# Side-chain swaps in a minibinder for a Clostridium DUF4180 protein

The target is a DUF4180 domain-containing protein from Clostridium.

Target sequence: MKYNVVEKLNKKYLEFNGASNEQIKSEQDSLDIISSCWESDVYNVLLHEEILSDDFFNLRTKLAGMILQKFINYRIKMVIVLNNEDRVNDRFREMMLESNKGKALGVFMDKSEAENWLLDIK

Starting binder: QKTFKEVLDLADEITERLLAENPSPDLEQFDKSIQRAWLRANVDDYDSDDEPVDDDAIIEFLKEQAEETKGDDPFNIVLREFYRSLIEALKQ

Computed backbone of the complex, before any changes:
Amino acid sequence: MKYNVVEKLNKKYLEFNGASNEQIKSEQDSLDIISSCWESDVYNVLLHEEILSDDFFNLRTKLAGMILQKFINYRIKMVIVLNNEDRVNDRFREMMLESNKGKALGVFMDKSEAENWLLDIK
Amino acid sequence: QKTFKEVLDLADEITERLLAENPSPDLEQFDKSIQRAWLRANVDDYDSDDEPVDDDAIIEFLKEQAEETKGDDPFNIVLREFYRSLIEALKQ
Repeated sequence: MKYNVVEKLNKKYLEFNGASNEQIKSEQDSLDIISSCWESDVYNVLLHEEILSDDFFNLRTKLAGMILQKFINYRIKMVIVLNNEDRVNDRFREMMLESNKGKALGVFMDKSEAENWLLDIK
Repeated sequence: QKTFKEVLDLADEITERLLAENPSPDLEQFDKSIQRAWLRANVDDYDSDDEPVDDDAIIEFLKEQAEETKGDDPFNIVLREFYRSLIEALKQ
């Protein structure tokens, strides 16, 4: 899966924006992101909504759970940038609001807010 | 039988205890918020946090996660202990 290394204030993250038309549809796809972190030695990840399947946003499929488990295990900090708040249902939104208070998973509409949260800026 | 809210509350208590017992910069990302999110993402099949859960299904899932969490660094030790502590709490 294709990514860019972005640097802001001497901190780095990997950006995945769907330029390759690939999506994360399985736990195996998350291993590609993990490999990218190892290649670049960067463990902050920004995922655009376009690379996430509809199954990811439905908690009952457990896809988000499997991916989150992998990222927890590999200490990867993840932020998701949503284009449309209607992409998520009420149960996903409850999880999102809880996780935004922590330091491991964030979900935001605004990319600059997502970057600042991801990199601990401000 | 526990509700999903009670499972989340147990996870909070266990997380707080483990962080208090294991002060380490390696645990920066191990907190109540992510453990609650992890539970919601992996075991939430409910329309409300007040619904009763399938305790046995959650226990079996936690056992699998404990077996798959390998490593002797502080983070993996605490994460395995989180799974095992939650298993024990659910059995009571």

Every structure and binding outcome described here comes from computation rather than experiment.

## Helix 2 and its surroundings

The first round swaps the binder's E to K at position 28 and A to H at position 41. This form is predicted to perform far worse than the starting design, which remains the current lead. No reliable pose emerges. Plausibly, K28 turns a salt bridge with target K103 into repulsion, or H41 crowds the space beside target L59, G65 and L68.

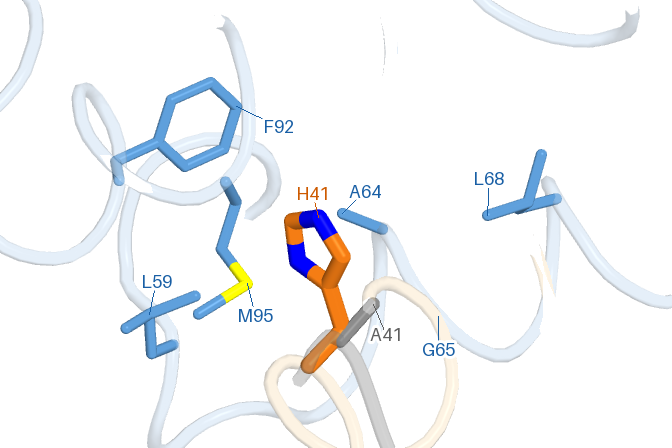
A to H at position 41 near target L59, G65, L68 and M95, with the old side chain in gray, the new in orange and target residues in blue. In every panel, a dashed line is a polar contact in that particular model; the discussion ignores those that don't recur across predictions.

With S to K at position 33 and V to T at position 43, binding is expected to decrease sharply from the current lead's. Again the binder cannot be placed with confidence. S33 hydrogen-bonds to the backbone of target E98 and rests against target K101, where another lysine may be unwelcome.

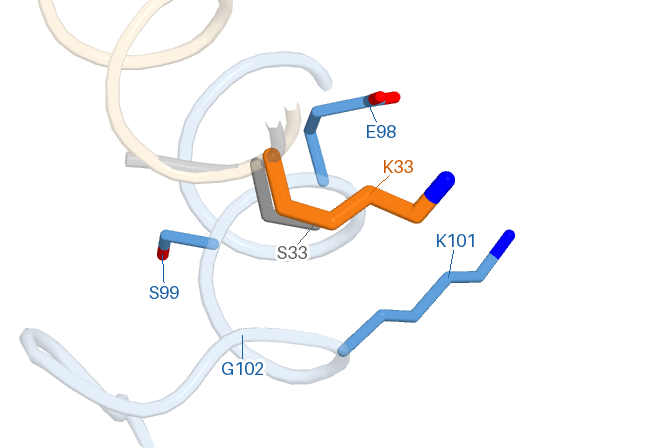
S to K at position 33, with target E98, S99, K101 and G102.

Modelling A to Y at position 41 with D to S at position 73 suggests much poorer binding. The pose is uncertain, so neither the tyrosine's bulk nor the removal of binder D73's salt bridge to target R75 can be singled out.

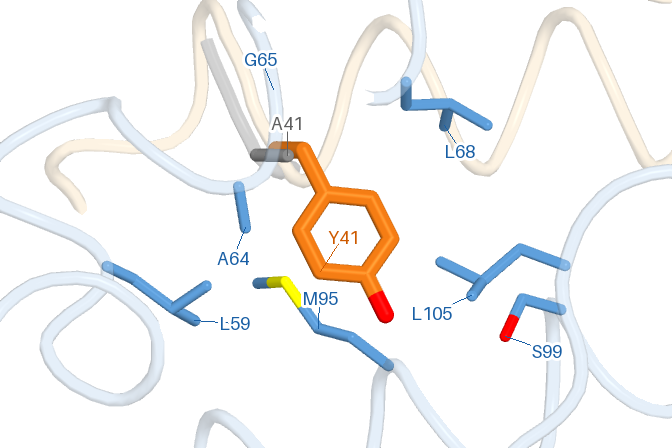
A to Y at position 41, with target L59, G65, L68 and M95.

Relative to the current lead, A to W at position 41 with N to T at position 76 makes the predicted interaction far weaker. W41 reaches a hydrophobic patch including target F56, L59, L68 and F92, while position 76 makes no lasting contact. However, binder W38 loses target I72, and binder R40 stops packing against target E94 and E98. The large ring may wedge its own helix away.

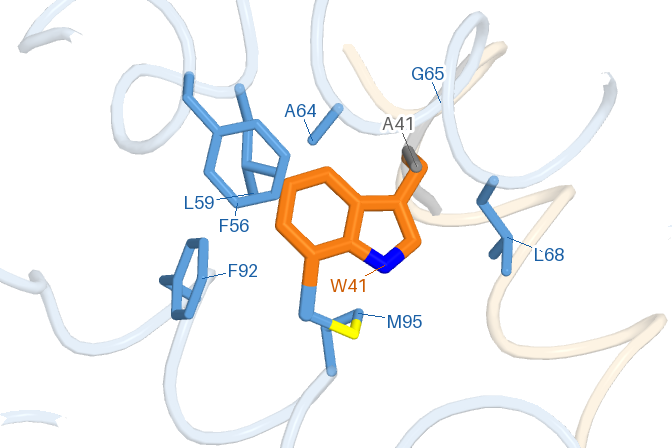
A to W at position 41, with target F56, L59, L68, F92 and M95.

The next round combines N to D at position 42 and F to A at position 75, and is predicted to perform far worse than the current lead. Position 42 trades its hydrogen bond to target G65 for a backbone bond to target K62. Binder A75 only grazes target R75 and no longer covers target I72, a likely cost of removing the ring.

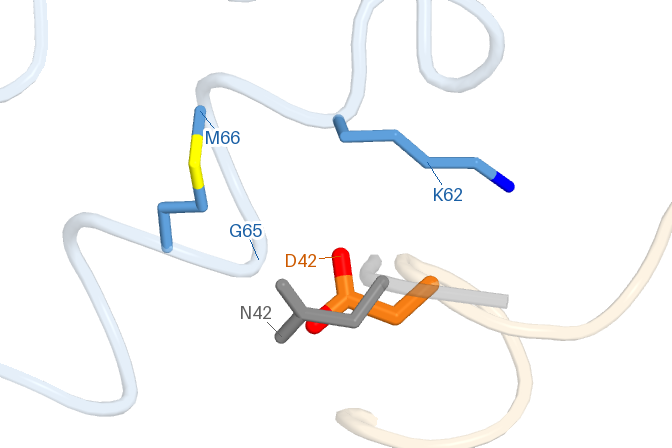
N to D at position 42, with target K62, G65 and M66.

With I to W at position 34 and R to Q at position 36, binding is expected to stay level, and the current lead stands. W34 keeps target I72 and A104 while exchanging L68 for Q69. Q36 still lies against target E98 but forms no salt bridge, which suggests that this charge is dispensable.

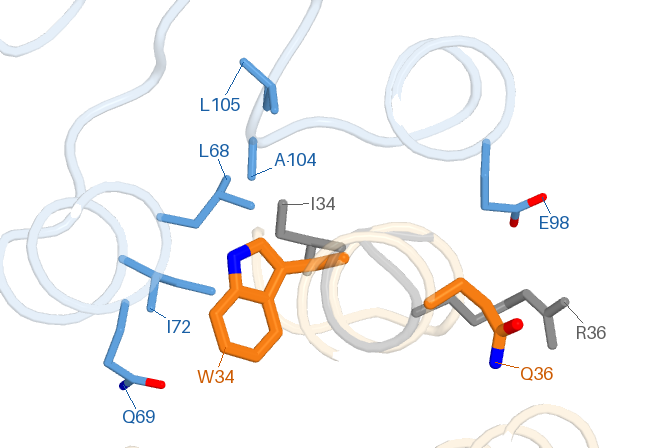
I to W at position 34 and R to Q at position 36, with target L68, Q69, I72, E98 and A104.

## Helix 2 and the adjoining loops

Modelling I to L at position 34 with D to T at position 44 suggests better binding, and this variant becomes the current lead. L34 retains only target I72. T44 gives up a salt bridge to target R91, but packs against target L59 and R60 and hydrogen-bonds to the latter through its backbone. Closer seating of this loop may help, although neither swap is tested alone.

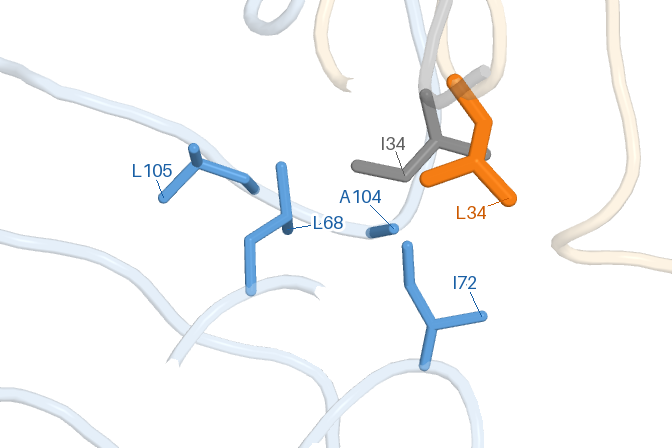
I to L at position 34, with target L68, I72, A104 and L105.

Relative to the current lead, R to K at position 36 with T to S at position 44 makes the predicted interaction neither stronger nor weaker, and neither is kept. K36 preserves the salt bridge to target E98. S44 loses its hold on the target, so threonine's contacts may not be essential, unless binder S33's new hydrogen bond to target E98 compensates.

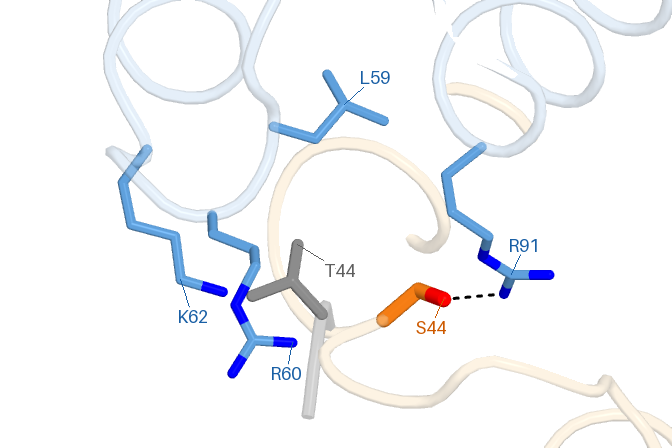
T to S at position 44, with target L59, R60, K62 and R91.

The form with E to D at position 28 and D to Q at position 73 is predicted to perform on a par with the current lead, which stays. Salt bridges to target K103 and R75 both disappear. These loop ion pairs apparently add little, as is common where water competes for the charges.

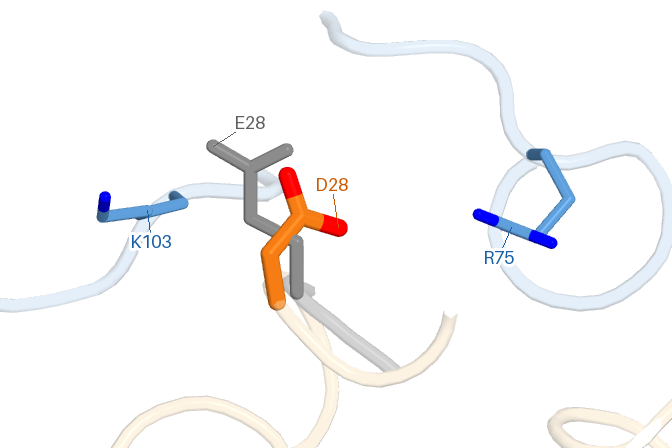
E to D at position 28, with target R75 and K103.

With E to I at position 28 and A to L at position 41, binding is expected to fall far below the current lead's. No dependable pose results. Because losing the bridge to target K103 was just tolerated, crowding by binder L41 is the likelier cause.

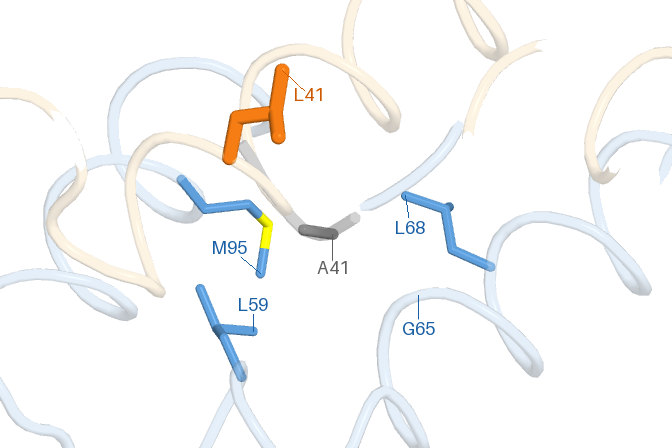
A to L at position 41, laid onto the earlier design's pose, with target L59, G65, L68 and M95.

Modelling A to V at position 41 with N to D at position 42 suggests much poorer binding. V41 gains packing against target L59 and M95, but D42 leaves target G65, binder T44 leaves target L59, and binder W38 loses its hydrogen bond to target Q69. Even valine may be too large, though the aspartate also appeared in an earlier steep decline.

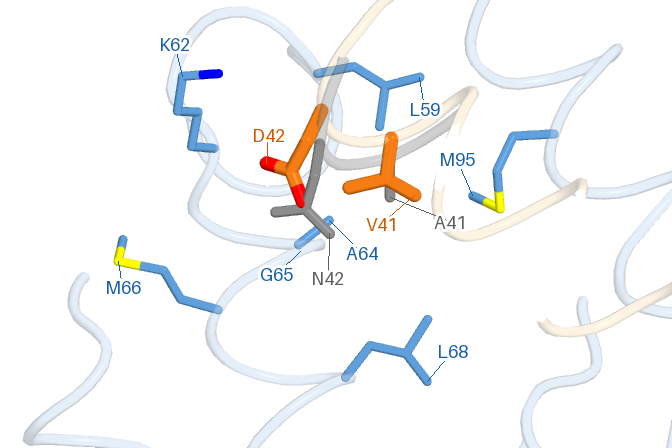
A to V at position 41 and N to D at position 42, with target L59, K62, G65 and M95.

## Helix 2 and the other helices

Relative to the current lead, R to L at position 36 with Y to H at position 83 makes the predicted interaction far weaker. L36 still touches target E98 without a salt bridge, much as the tolerated glutamine did. Suspicion therefore falls on the shorter H83, which loses tyrosine's hydrogen bond to target Q69.

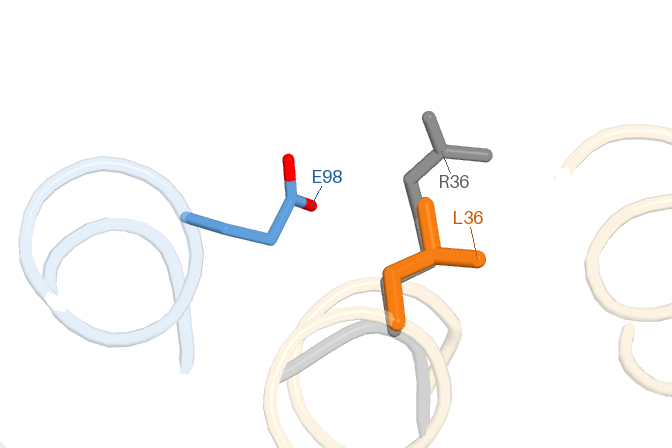
R to L at position 36, with target E98.

The form with D to S at position 12 and N to S at position 76 is predicted to perform far worse than the current lead. Its pose is unresolved, and the contacts do not explain why: binder D12 has no steady partner on the target, and binder N76 only brushes target N73.

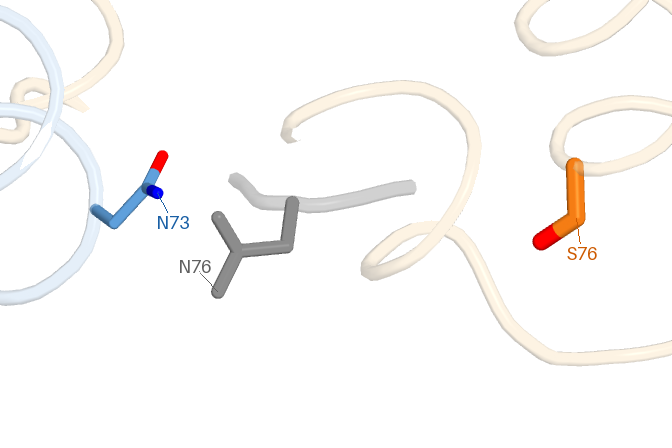
N to S at position 76, laid onto the earlier design's pose, with target N73.

With A to T at position 37 and W to I at position 38, binding is expected to increase, and both swaps enter the current lead. T37 keeps its packing on target M95 and S99 and adds a hydrogen bond to the S99 backbone. I38 exchanges target Q69 for I72. Binder Q29 and S33 also gain hydrogen bonds to the target backbone, suggesting that the helix settles more snugly.

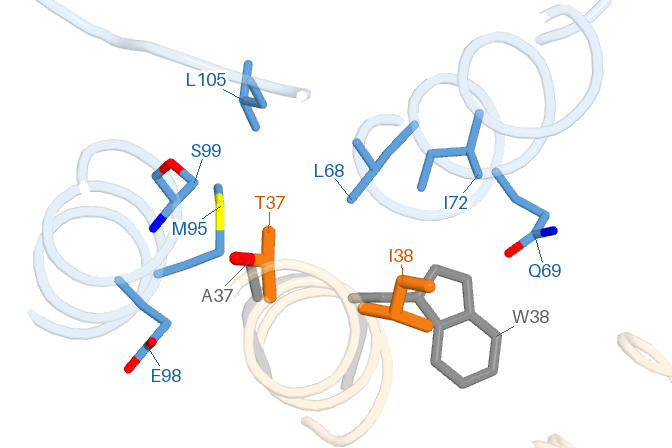
A to T at position 37 and W to I at position 38, with target Q69, I72, M95 and S99.

Modelling T to Y at position 37 with D to E at position 47 suggests poorer binding than the current lead's. Y37 spreads onto target L68, I72, A104 and L105, and E47 forms a salt bridge with target R60. The hydrogen bonds from binder positions 37 and 29 are lost, however, and the added contacts apparently do not make up for the altered fit.

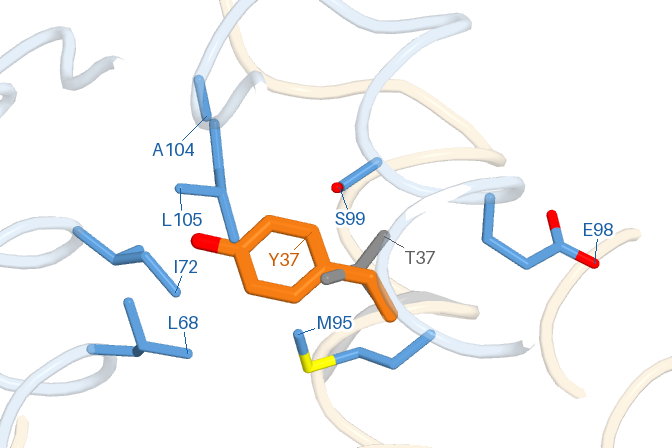
T to Y at position 37, with target L68, I72, M95, S99 and A104.

## The face opposite target I72

Relative to the current lead, Q to M at position 29 with Q to K at position 65 makes the predicted interaction stronger, and both are carried forward. M29 leaves target K103 to lie against I72, R75, K77 and A104, and binder L79 now reaches target I72 too. Binder K65 packs on target Q69 as glutamine did. The likelier contributor is methionine, whose flexible nonpolar chain suits both hydrophobic residues and the stems of basic ones.

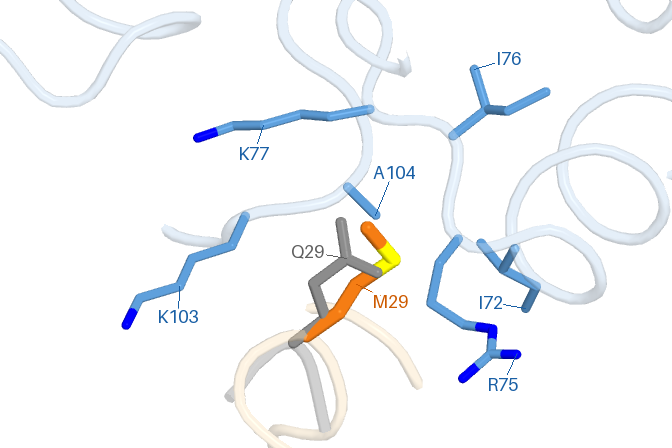
Q to M at position 29, with target I72, R75, K77, K103 and A104.

The form with F to K at position 75 and L to F at position 79 is predicted to perform worse than the current lead. F79 maintains contact with target I72, but binder K75 and M29 both lose it. The lysine also places a positive charge beside target R75, probably adding repulsion to the loss of packing.

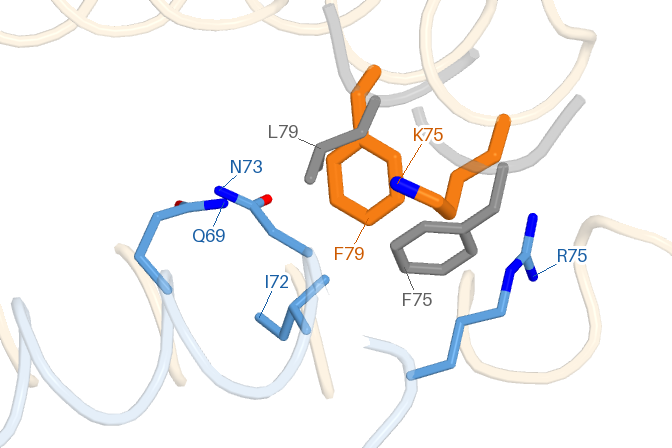
F to K at position 75 and L to F at position 79, with target Q69, I72, N73 and R75.

With S to T at position 33 and I to S at position 38, binding is expected to drop far below the current lead's. T33 packs against target E98, K101 and G102 but loses serine's hydrogen bond, and binder T37 loses its bond to target S99. S38 puts a small polar group near target L68. Either swap could unsettle the helix, since I38 touches the target only lightly.

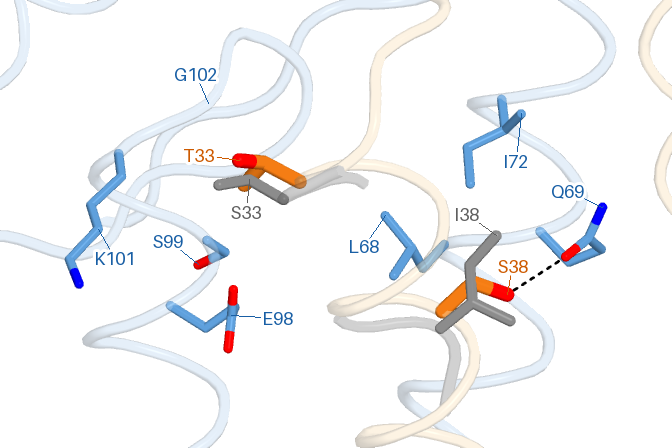
S to T at position 33 and I to S at position 38, with target L68, I72, E98, K101 and G102.

Modelling L to I at position 34 with L to V at position 79 suggests poorer binding, so the current lead stands. I34 shifts from target I72 to A104, and the shorter V79 loses the target altogether. Binder I38 picks up target I72, but apparently cannot replace the two leucines.

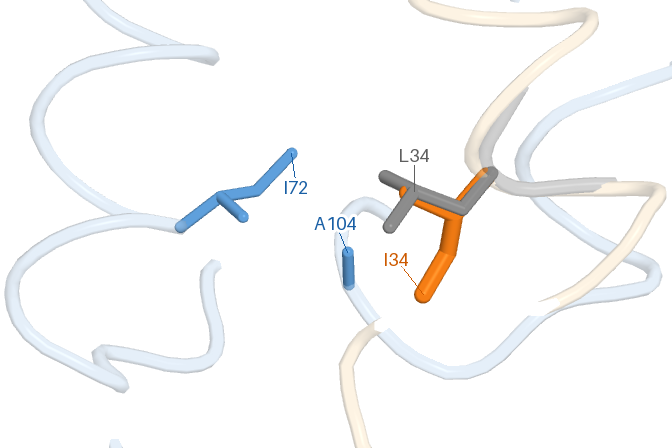
L to I at position 34, with target I72 and A104.

## What the target favors

The best design overall combines M29, L34, T37, I38, T44 and K65. It is predicted to bind far better than the starting design, and its interface is modelled with confidence.

Final binder: QKTFKEVLDLADEITERLLAENPSPDLEMFDKSLQRTILRANVTDYDSDDEPVDDDAIIEFLKEKAEETKGDDPFNIVLREFYRSLIEALKQ

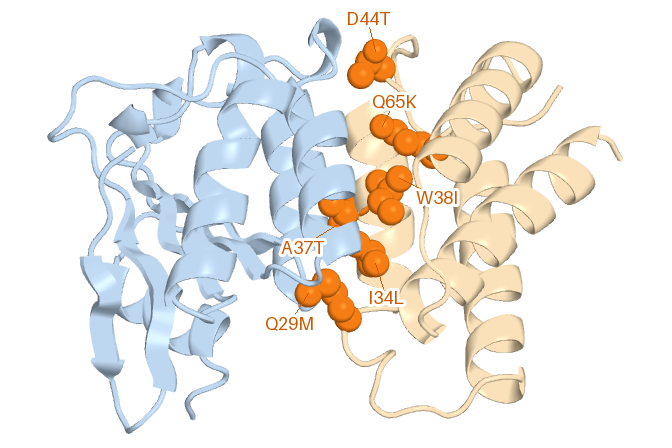
The final complex, with the target in pale blue, the binder in pale orange and side chains that differ from the start as orange spheres.

Because every round pairs two swaps, individual preferences remain inferences. The predictions favor nonpolar cover of target I72 by binder M29, L34, F75 and L79, with a hydrophobic residue at position 38 nearby. They also favor small hydroxyl side chains, S33 and T37, that hydrogen-bond to target E98 and S99. Binder Y83 appears worth keeping for its bond to target Q69, and threonine or serine at position 44 suits the loop beside target L59 and R60. Salt bridges from binder positions 28, 36 and 73 seem optional.

Above all, the predictions favor alanine at position 41, since every larger residue tried there accompanies a large decline, even when it adds contacts. They also argue against tyrosine at position 37, lysine at positions 33 and 75, and replacing binder N42 or N76.